# Editing a minibinder against a phage tail assembly chaperone protein

The target is a phage tail assembly chaperone protein.

Target sequence: MPIAYTWQFDSLDVFPTYQTVTDAVESMHWRLTADDGLGHQAQAYGEQKTGPIDVNDFIPYDDLTLADVQGWCETQMGPDLDAVKAVLVGQINEQISPTVVSLPPPW

Starting binder: GNFIVFAARKNDDSPGSPEERYEAFLKDAFKAFEAAEKEGDEKLAEALRSLIIRTLRSFLEWLEENQ

Co-folded model of the target and the binder:
Amino acid sequence: MPIAYTWQFDSLDVFPTYQTVTDAVESMHWRLTADDGLGHQAQAYGEQKTGPIDVNDFIPYDDLTLADVQGWCETQMGPDLDAVKAVLVGQINEQISPTVVSLPPPW
Amino acid sequence: GNFIVFAARKNDDSPGSPEERYEAFLKDAFKAFEAAEKEGDEKLAEALRSLIIRTLRSFLEWLEENQ
């Protein structure tokens, strides 16, 4: 099974008033879970700023979907997204094949 | 590029303290960085280096705010 990635956003920070629009998202409190479908998971979270806000291509806050915010977050993260995924894959691989284990004494 | 903040929040149900979570993430990020370098994946290695630096900065900021 390929690794499945699931996005969650715990909250969005907004400017209540930004130029001509209301509740413009300024930063996204993201959470990314990697799951191999075989019982192993790893999760990372952080904060990502939306970058420049284009009031001429604006989605009202109440119309936002997970897909909209995920798309913004992935775009703004750029190469950092691949870095986060690599960390999560390494965490899953360590669960599958630990490099060090603790054993009780044989006596 | 983009700025990633690895932040701890109050009442987070994640295992371990925020300090432990920052430390664990950084440890695994260094491992991923070393693997990327060994495989010659220069773009990934650069992104991991940048991620490590930003995570360290985020950790420092967290420590200063949560004395």

All structures and outcomes here are computed predictions, untested by experiment.

## The binder's loop and the polar contacts of its helices

Problem: Trial 1 edits the starting binder with Arg9→Ser, Arg21→Gln and Glu37→Lys. Arg9, in the binder's N-terminal loop, rests on target Asp10. In its first helix, Arg21 hydrogen-bonds to target Tyr45, while Glu37 has no lasting contact. Do these charges matter?

Solution: Predicted binding is about the same, so the starting design remains the baseline, the design to beat. The binder shifts, Ser9 meets target Gln95, and Gln21 keeps the bond to target Tyr45, though binder Asp12 loses its own. A neutral amide apparently suffices at position 21.

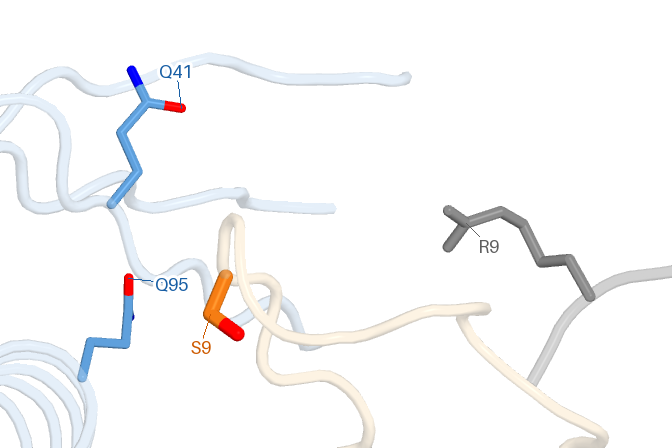
Arg9→Ser near target Gln41 and Gln95, with the old binder overlaid on the new pose, the old side chain gray, the new one orange and target residues blue. Only one of the repeated predictions is pictured each time, with dashes for its possible hydrogen bonds; the text goes by what most predictions agree on, which may be fewer bonds.

Problem: Trial 2 makes Phe3→Ile, Phe6→His and Phe25→Tyr. In the loop, Phe3 grazes target Glu47 and Gln48, and Phe6 lies against target Tyr45. Phe25, in the first helix, covers target Val87. What does replacing these rings do?

Solution: Modelled binding holds level, and the edits are dropped. Ile3 reaches target Trp30, Met77 and Asp80. His6 and Ala7 form backbone hydrogen bonds to target Tyr45, and Tyr25 still covers target Val87. Extra contacts need not add up to a gain.

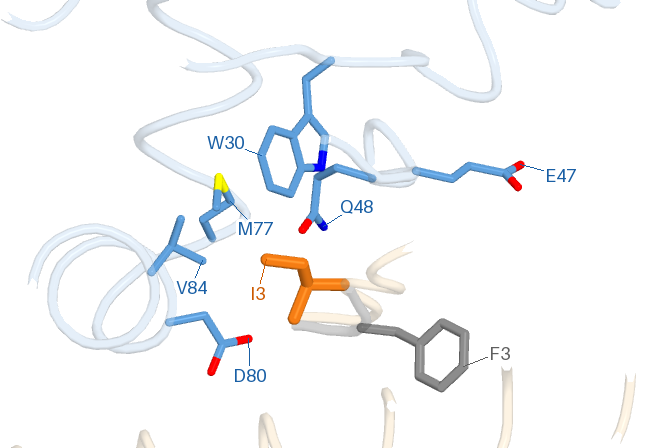
Phe3→Ile amid target Trp30, Glu47, Gln48, Met77, Asp80 and Val84.

Problem: Trial 3 pairs Arg21→Gln with Arg54→Lys. Arg21 bonds to target Tyr45, and Arg54, in the second helix, forms a salt bridge with target Asp80. How do shorter side chains fare?

Solution: The pair is predicted to improve binding and joins the baseline. Gln21 keeps its bond, while Lys54 keeps the bridge and also nestles against target Asp80. The binder shifts, and its Asp12 releases target Tyr45. Lysine may fit more snugly, although neither edit is tested alone.

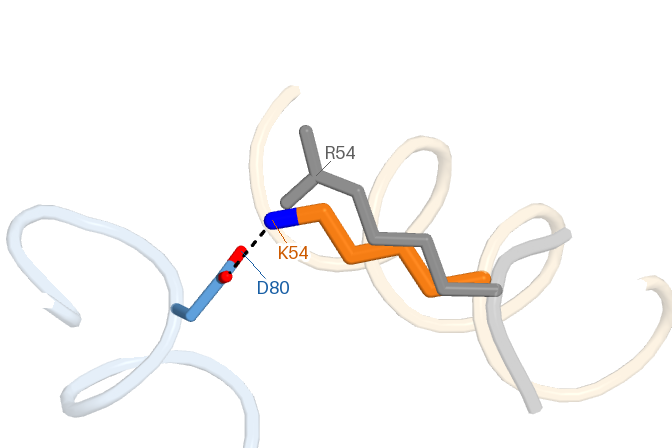
Arg54→Lys beside target Asp80.

## Target Trp30 and the target's helix

Problem: Trial 4 brings Phe3→Trp, Phe25→Asn and Lys31→Ser. In this baseline, Phe3 leans on target Trp30, Phe25 covers target Val87, and first-helix Lys31 pairs with target Glu94. What follows from a larger loop residue and smaller helix residues?

Solution: The combination is predicted to weaken binding greatly and is discarded. Trp3 lies along target Tyr45 to Glu47, but Asn25 and Ser31 make no lasting contact, and Gln21 loses its bond to target Tyr45. Giving up both a hydrophobic contact and a salt bridge probably outweighs anything the loop gains.

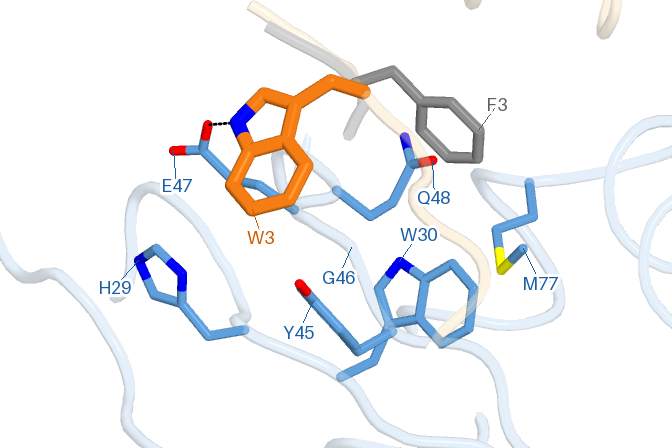
Phe3→Trp with target residues including Trp30, Tyr45, Gly46 and Glu47.

Problem: Trial 5 makes Phe3→Gly and Val5→Lys. Both old loop residues touch target Trp30. How much depends on them?

Solution: Predicted binding hardly changes, and the baseline stands. Gly3 bonds backbone to backbone with target Glu47, and Lys5 forms a salt bridge with the same glutamate. Binder Ile4 takes over on target Trp30, which may compensate for the missing side chains.

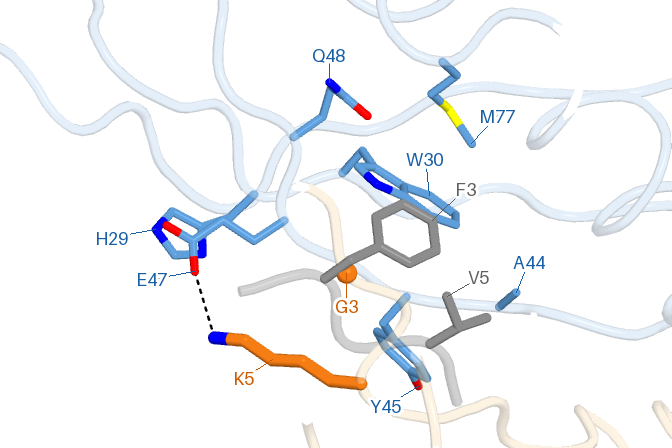
Val5→Lys and Phe3→Gly near target Trp30, Tyr45 and Glu47.

Problem: Trial 6 combines Phe3→Asp, Arg9→Glu and Ala32→His. Phe3 sits on target Trp30, Arg9 brushes target Gln41 and Gln95, and first-helix Ala32 meets target Val87. What do two acids and a bulkier helix residue do?

Solution: They are predicted to impair binding severely and are not kept. Asp3 only skims target Glu47, and Glu9 stays peripheral. His32 touches target Val87 and Gly90, while binder Asp28 and Leu44 lose their packing against target Gln91 and Asp82, respectively. Histidine may wedge the helices apart, and the acidic target may repel the added charges.

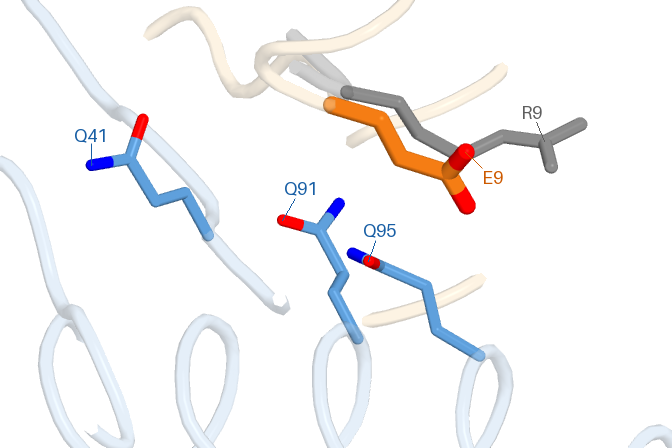
Arg9→Glu with target Gln41, Gln91 and Gln95.

Problem: Trial 7 tries Phe3→Leu, Lys10→Arg and Leu44→Phe. Phe3 contacts target Trp30, loop residue Lys10 grazes target Gln41, and second-helix Leu44 rests on target Asp82 and Ala86. Does shape matter when chemistry stays similar?

Solution: These edits are predicted to weaken binding, so the baseline stays. Leu3 leaves target Trp30, and Arg10 remains marginal. Phe44 keeps leucine's partners, but binder Ala32 slips off target Val87. The larger ring may disturb how the helices sit, though its share is not isolated.

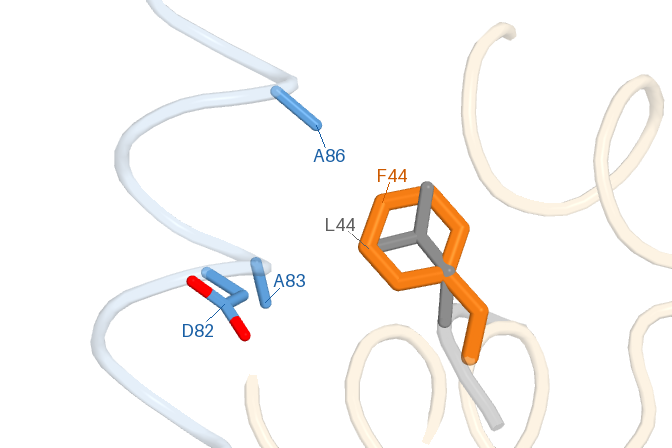
Leu44→Phe beside target Asp82, Ala83 and Ala86.

Problem: Trial 8 enlarges side chains with Phe6→Tyr, Ala47→Val and Leu48→Met. Phe6 lies on target Tyr45 and bonds to its backbone. In the second helix, Ala47 touches target Pro79 and Leu48 touches target Ala83. What does extra bulk do here?

Solution: The set is predicted to impair binding and is dropped. The edited positions keep their contacts, Tyr6 adds target Gly46, Met48 adds target Val87, and the loop gains backbone bonds. The contacts do not explain the decline.

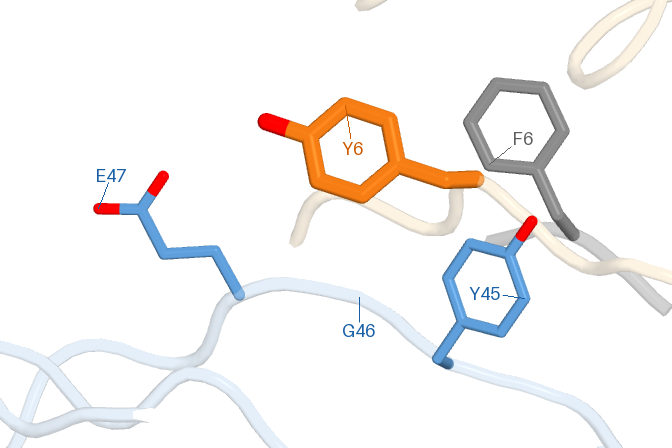
Phe6→Tyr alongside target Tyr45, Gly46 and Glu47.

Problem: Trial 9 makes Ala7→Asn, Gln21→Ile and Asp28→Thr. Loop residue Ala7 lightly touches target Gln43, Ala44 and Gln91. From the first helix, Gln21 hydrogen-bonds to target Tyr45, and Asp28 to target Gln91. How does a less polar helix fare?

Solution: The edits are predicted to weaken binding and are set aside. Asn7 gains a backbone bond with target Gln43, but Ile21 loses contact, and Thr28 touches target Val87, Gly90 and Gln91 without bonding. The two lost hydrogen bonds are a likely cost.

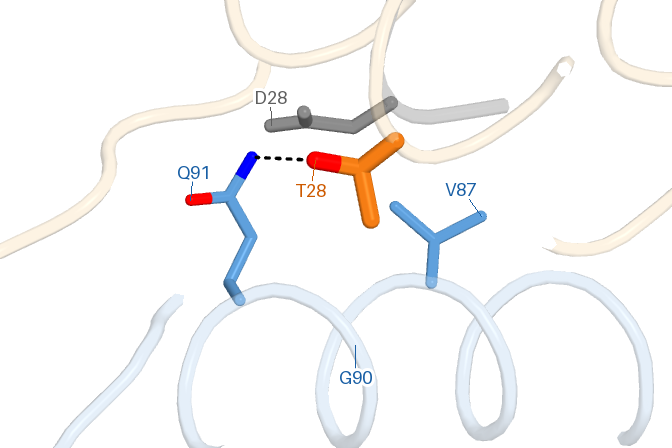
Asp28→Thr facing target Val87, Gly90 and Gln91.

## The target strand around Tyr45 and the neighboring helix contacts

Problem: Trial 10 applies Phe6→Asp, Ala7→Ile and Ala8→Gly. Phe6 rests on and bonds to target Tyr45, Ala7 makes only glancing contacts, and Ala8 shares a backbone bond with target Gln43. What happens when the loop's bulk moves along by one residue?

Solution: Computed binding is essentially unchanged, as is the baseline. Asp6 lies near the like charge of target Glu47, and Gly8 loses contact. Ile7 now covers target Tyr45, perhaps standing in for the lost ring.

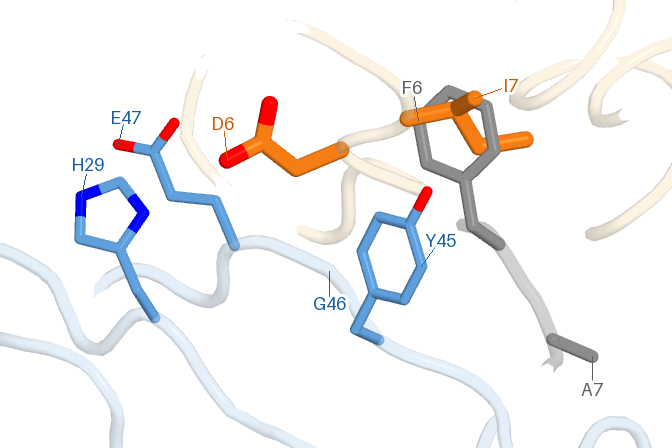
Phe6→Asp and Ala7→Ile, old binder overlaid, near target His29, Tyr45, Gly46 and Glu47.

Problem: Trial 11 applies Val5→Lys, Phe6→Asp and Asn11→Pro. Val5 touches target Trp30, Phe6 holds target Tyr45, and Asn11, further along the loop, has no stable partner. How do two familiar edits behave alongside a proline?

Solution: Together they are predicted to strengthen binding, and all enter the baseline. In a shifted pose, Pro11 sits against target Arg31 and Tyr45, and Lys5 lies on that tyrosine and bonds to its backbone. Binder Asn2, Phe3 and Ile4 engage target Gln48, Glu47 and Trp30, respectively, although Asp6 lies against the like-charged target Glu47. Proline may steady the loop, but the gain belongs to the combination.

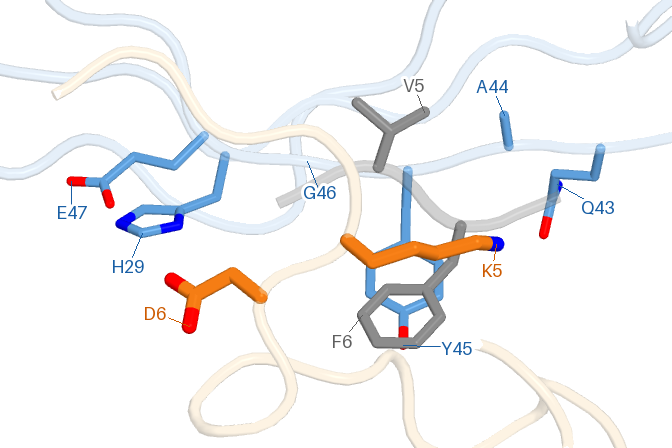
Phe6→Asp and Val5→Lys, old binder overlaid, along target Gln43 to Glu47.

Problem: Trial 12 makes Phe3→Gly, Ala8→Gly and Lys31→Arg. Phe3 now shares a backbone bond with target Glu47, Ala8 has no regular partner, and Lys31 bridges to target Glu94. Do these particular side chains matter?

Solution: The change is predicted to impair binding and is discarded. Arg31 preserves the bridge, and Gly3 bonds to target Gln48 instead. Binder Lys5 stops resting on target Tyr45, and Arg9 loses the baseline's salt bridge to target Asp13 and packing against target His29. Two glycines may leave the loop too flexible.

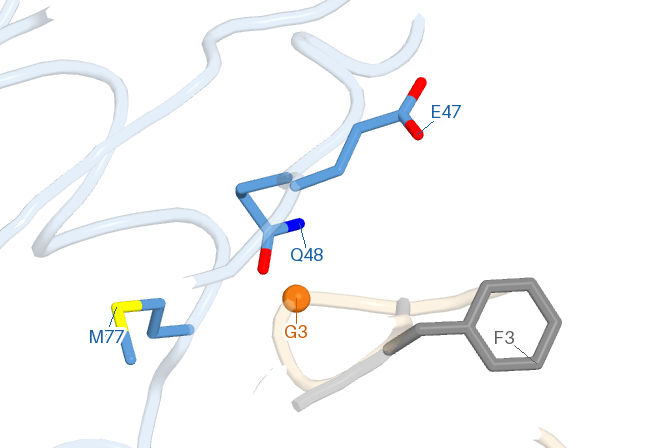
Phe3→Gly, old binder overlaid, with target Glu47, Gln48 and Met77.

Problem: Trial 13 pairs Phe3→Gly with Asp12→Pro. Phe3 bonds to the backbone of target Glu47, while loop residue Asp12 has no lasting contact. What comes of loosening one site and stiffening another?

Solution: This pair is predicted to weaken binding, and the baseline holds. The binder moves and Pro12 reaches target Tyr45, but Gly3 disengages, Asn2 releases target Gln48, and Ile4 leaves target Trp30. Glycine was tolerated in trial 5, so any cost probably depends on the surrounding loop.

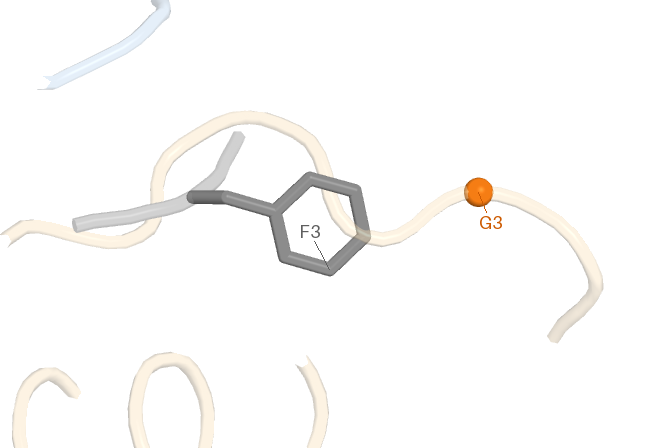
Phe3→Gly, old binder overlaid, with no target residue near enough to draw.

Problem: Trial 14 makes Pro11→Val and Leu48→Met. Pro11 contacts target Arg31 and Tyr45, and Leu48 covers target Ala83. Are these nonpolar residues interchangeable?

Solution: The swaps are predicted to impair binding and are dropped. Met48 still covers target Ala83, but the pose changes, Val11 loses contact, and binder Ile4 and Lys5 lift off target Trp30 and Tyr45. Proline's rigidity may be missed, though methionine, also present in trial 8, could contribute.

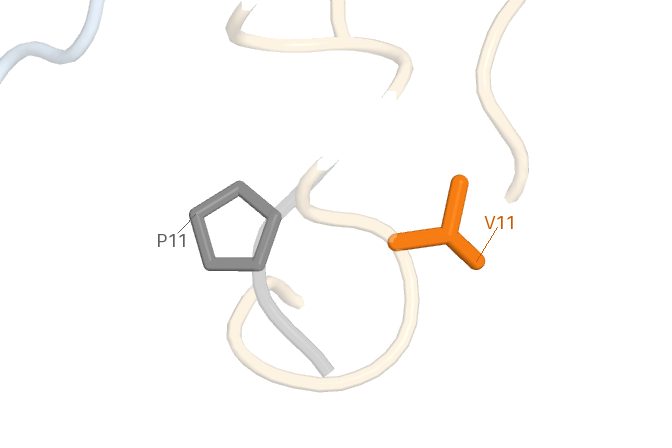
Pro11→Val, old binder overlaid, with no target residue in drawing range.

Problem: Trial 15 combines Phe3→Gln, Ile4→His and Phe25→Tyr. The old residues engage target Glu47, Trp30 and Val87, respectively. What does greater polarity do?

Solution: It is predicted to weaken binding, leaving the baseline in place. The binder shifts, Gln3 only brushes target Gly51 and Gln76, and His4 finds no stable partner, although binder Asp12 gains a salt bridge to target Arg31. Tyr25 keeps its contact, as in trial 2, so the loop edits are the likelier cause.

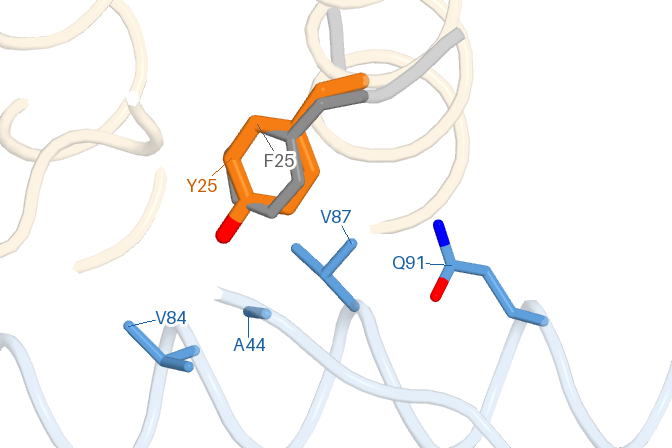
Phe25→Tyr among target Ala44, Val84, Val87 and Gln91.

Problem: Trial 16 makes Asp6→Tyr and Leu44→Arg. Asp6 sits against target Glu47, and Leu44 against target Asp82 and Ala86. What follows from removing a negative charge near one acid and adding a positive charge near another?

Solution: The edits are predicted to impair binding sharply and are not kept. In an altered pose, Tyr6 touches target Trp30 and bonds to target Asp80 and Glu47, while binder Phe3 loses its backbone bond. Arg44 keeps only target Ala86 and forms no salt bridge. A displaced loop, poorer helix packing or both may be responsible.

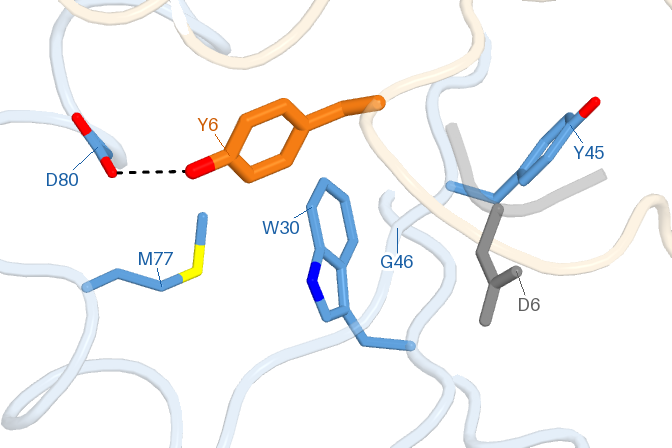
Asp6→Tyr, old binder overlaid, near target Trp30, Tyr45, Gly46, Met77 and Asp80.

## The whole interface

The best design comes from trial 11 and carries Val5→Lys, Phe6→Asp, Asn11→Pro, Arg21→Gln and Arg54→Lys. Together these are predicted to improve binding greatly over the start.

Final binder: GNFIKDAARKPDDSPGSPEEQYEAFLKDAFKAFEAAEKEGDEKLAEALRSLIIKTLRSFLEWLEENQ

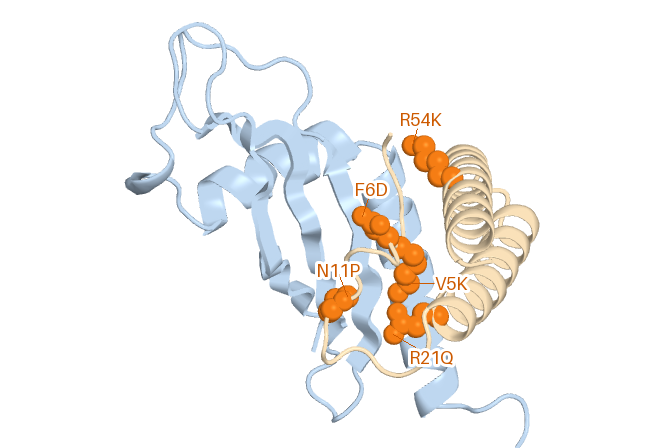
The final complex, with the target pale blue, the binder pale orange and side chains that differ from the start as orange spheres.

Along the target's helix, the predictions favor a nonpolar binder face: Phe25 and a small Ala32 on target Val87, with Leu44, Ala47, Leu48 and Leu51 spanning target Pro79 to Ala86. Polar partners border this face, with binder Asp28, Lys31 and Lys54 meeting target Gln91, Glu94 and Asp80, respectively.

Along the target's strands, they favor a loop whose backbone bonds to target Glu47 and Tyr45 at binder positions 3 and 5, with nonpolar Ile4 on target Trp30. Binder Pro11 and hydrogen-bonding Gln21 both meet target Tyr45. Binder Arg9 pairs with target Asp13, and binder Asp13 with target Arg31.

Although the edits were only tested in groups, the predictions disfavor extra bulk at binder positions 32, 44 and 47, methionine at 48, and stripping the first helix of its aromatic or polar contacts. They also disfavor adding glycines to the proline-bearing loop or making positions 3 and 4 polar.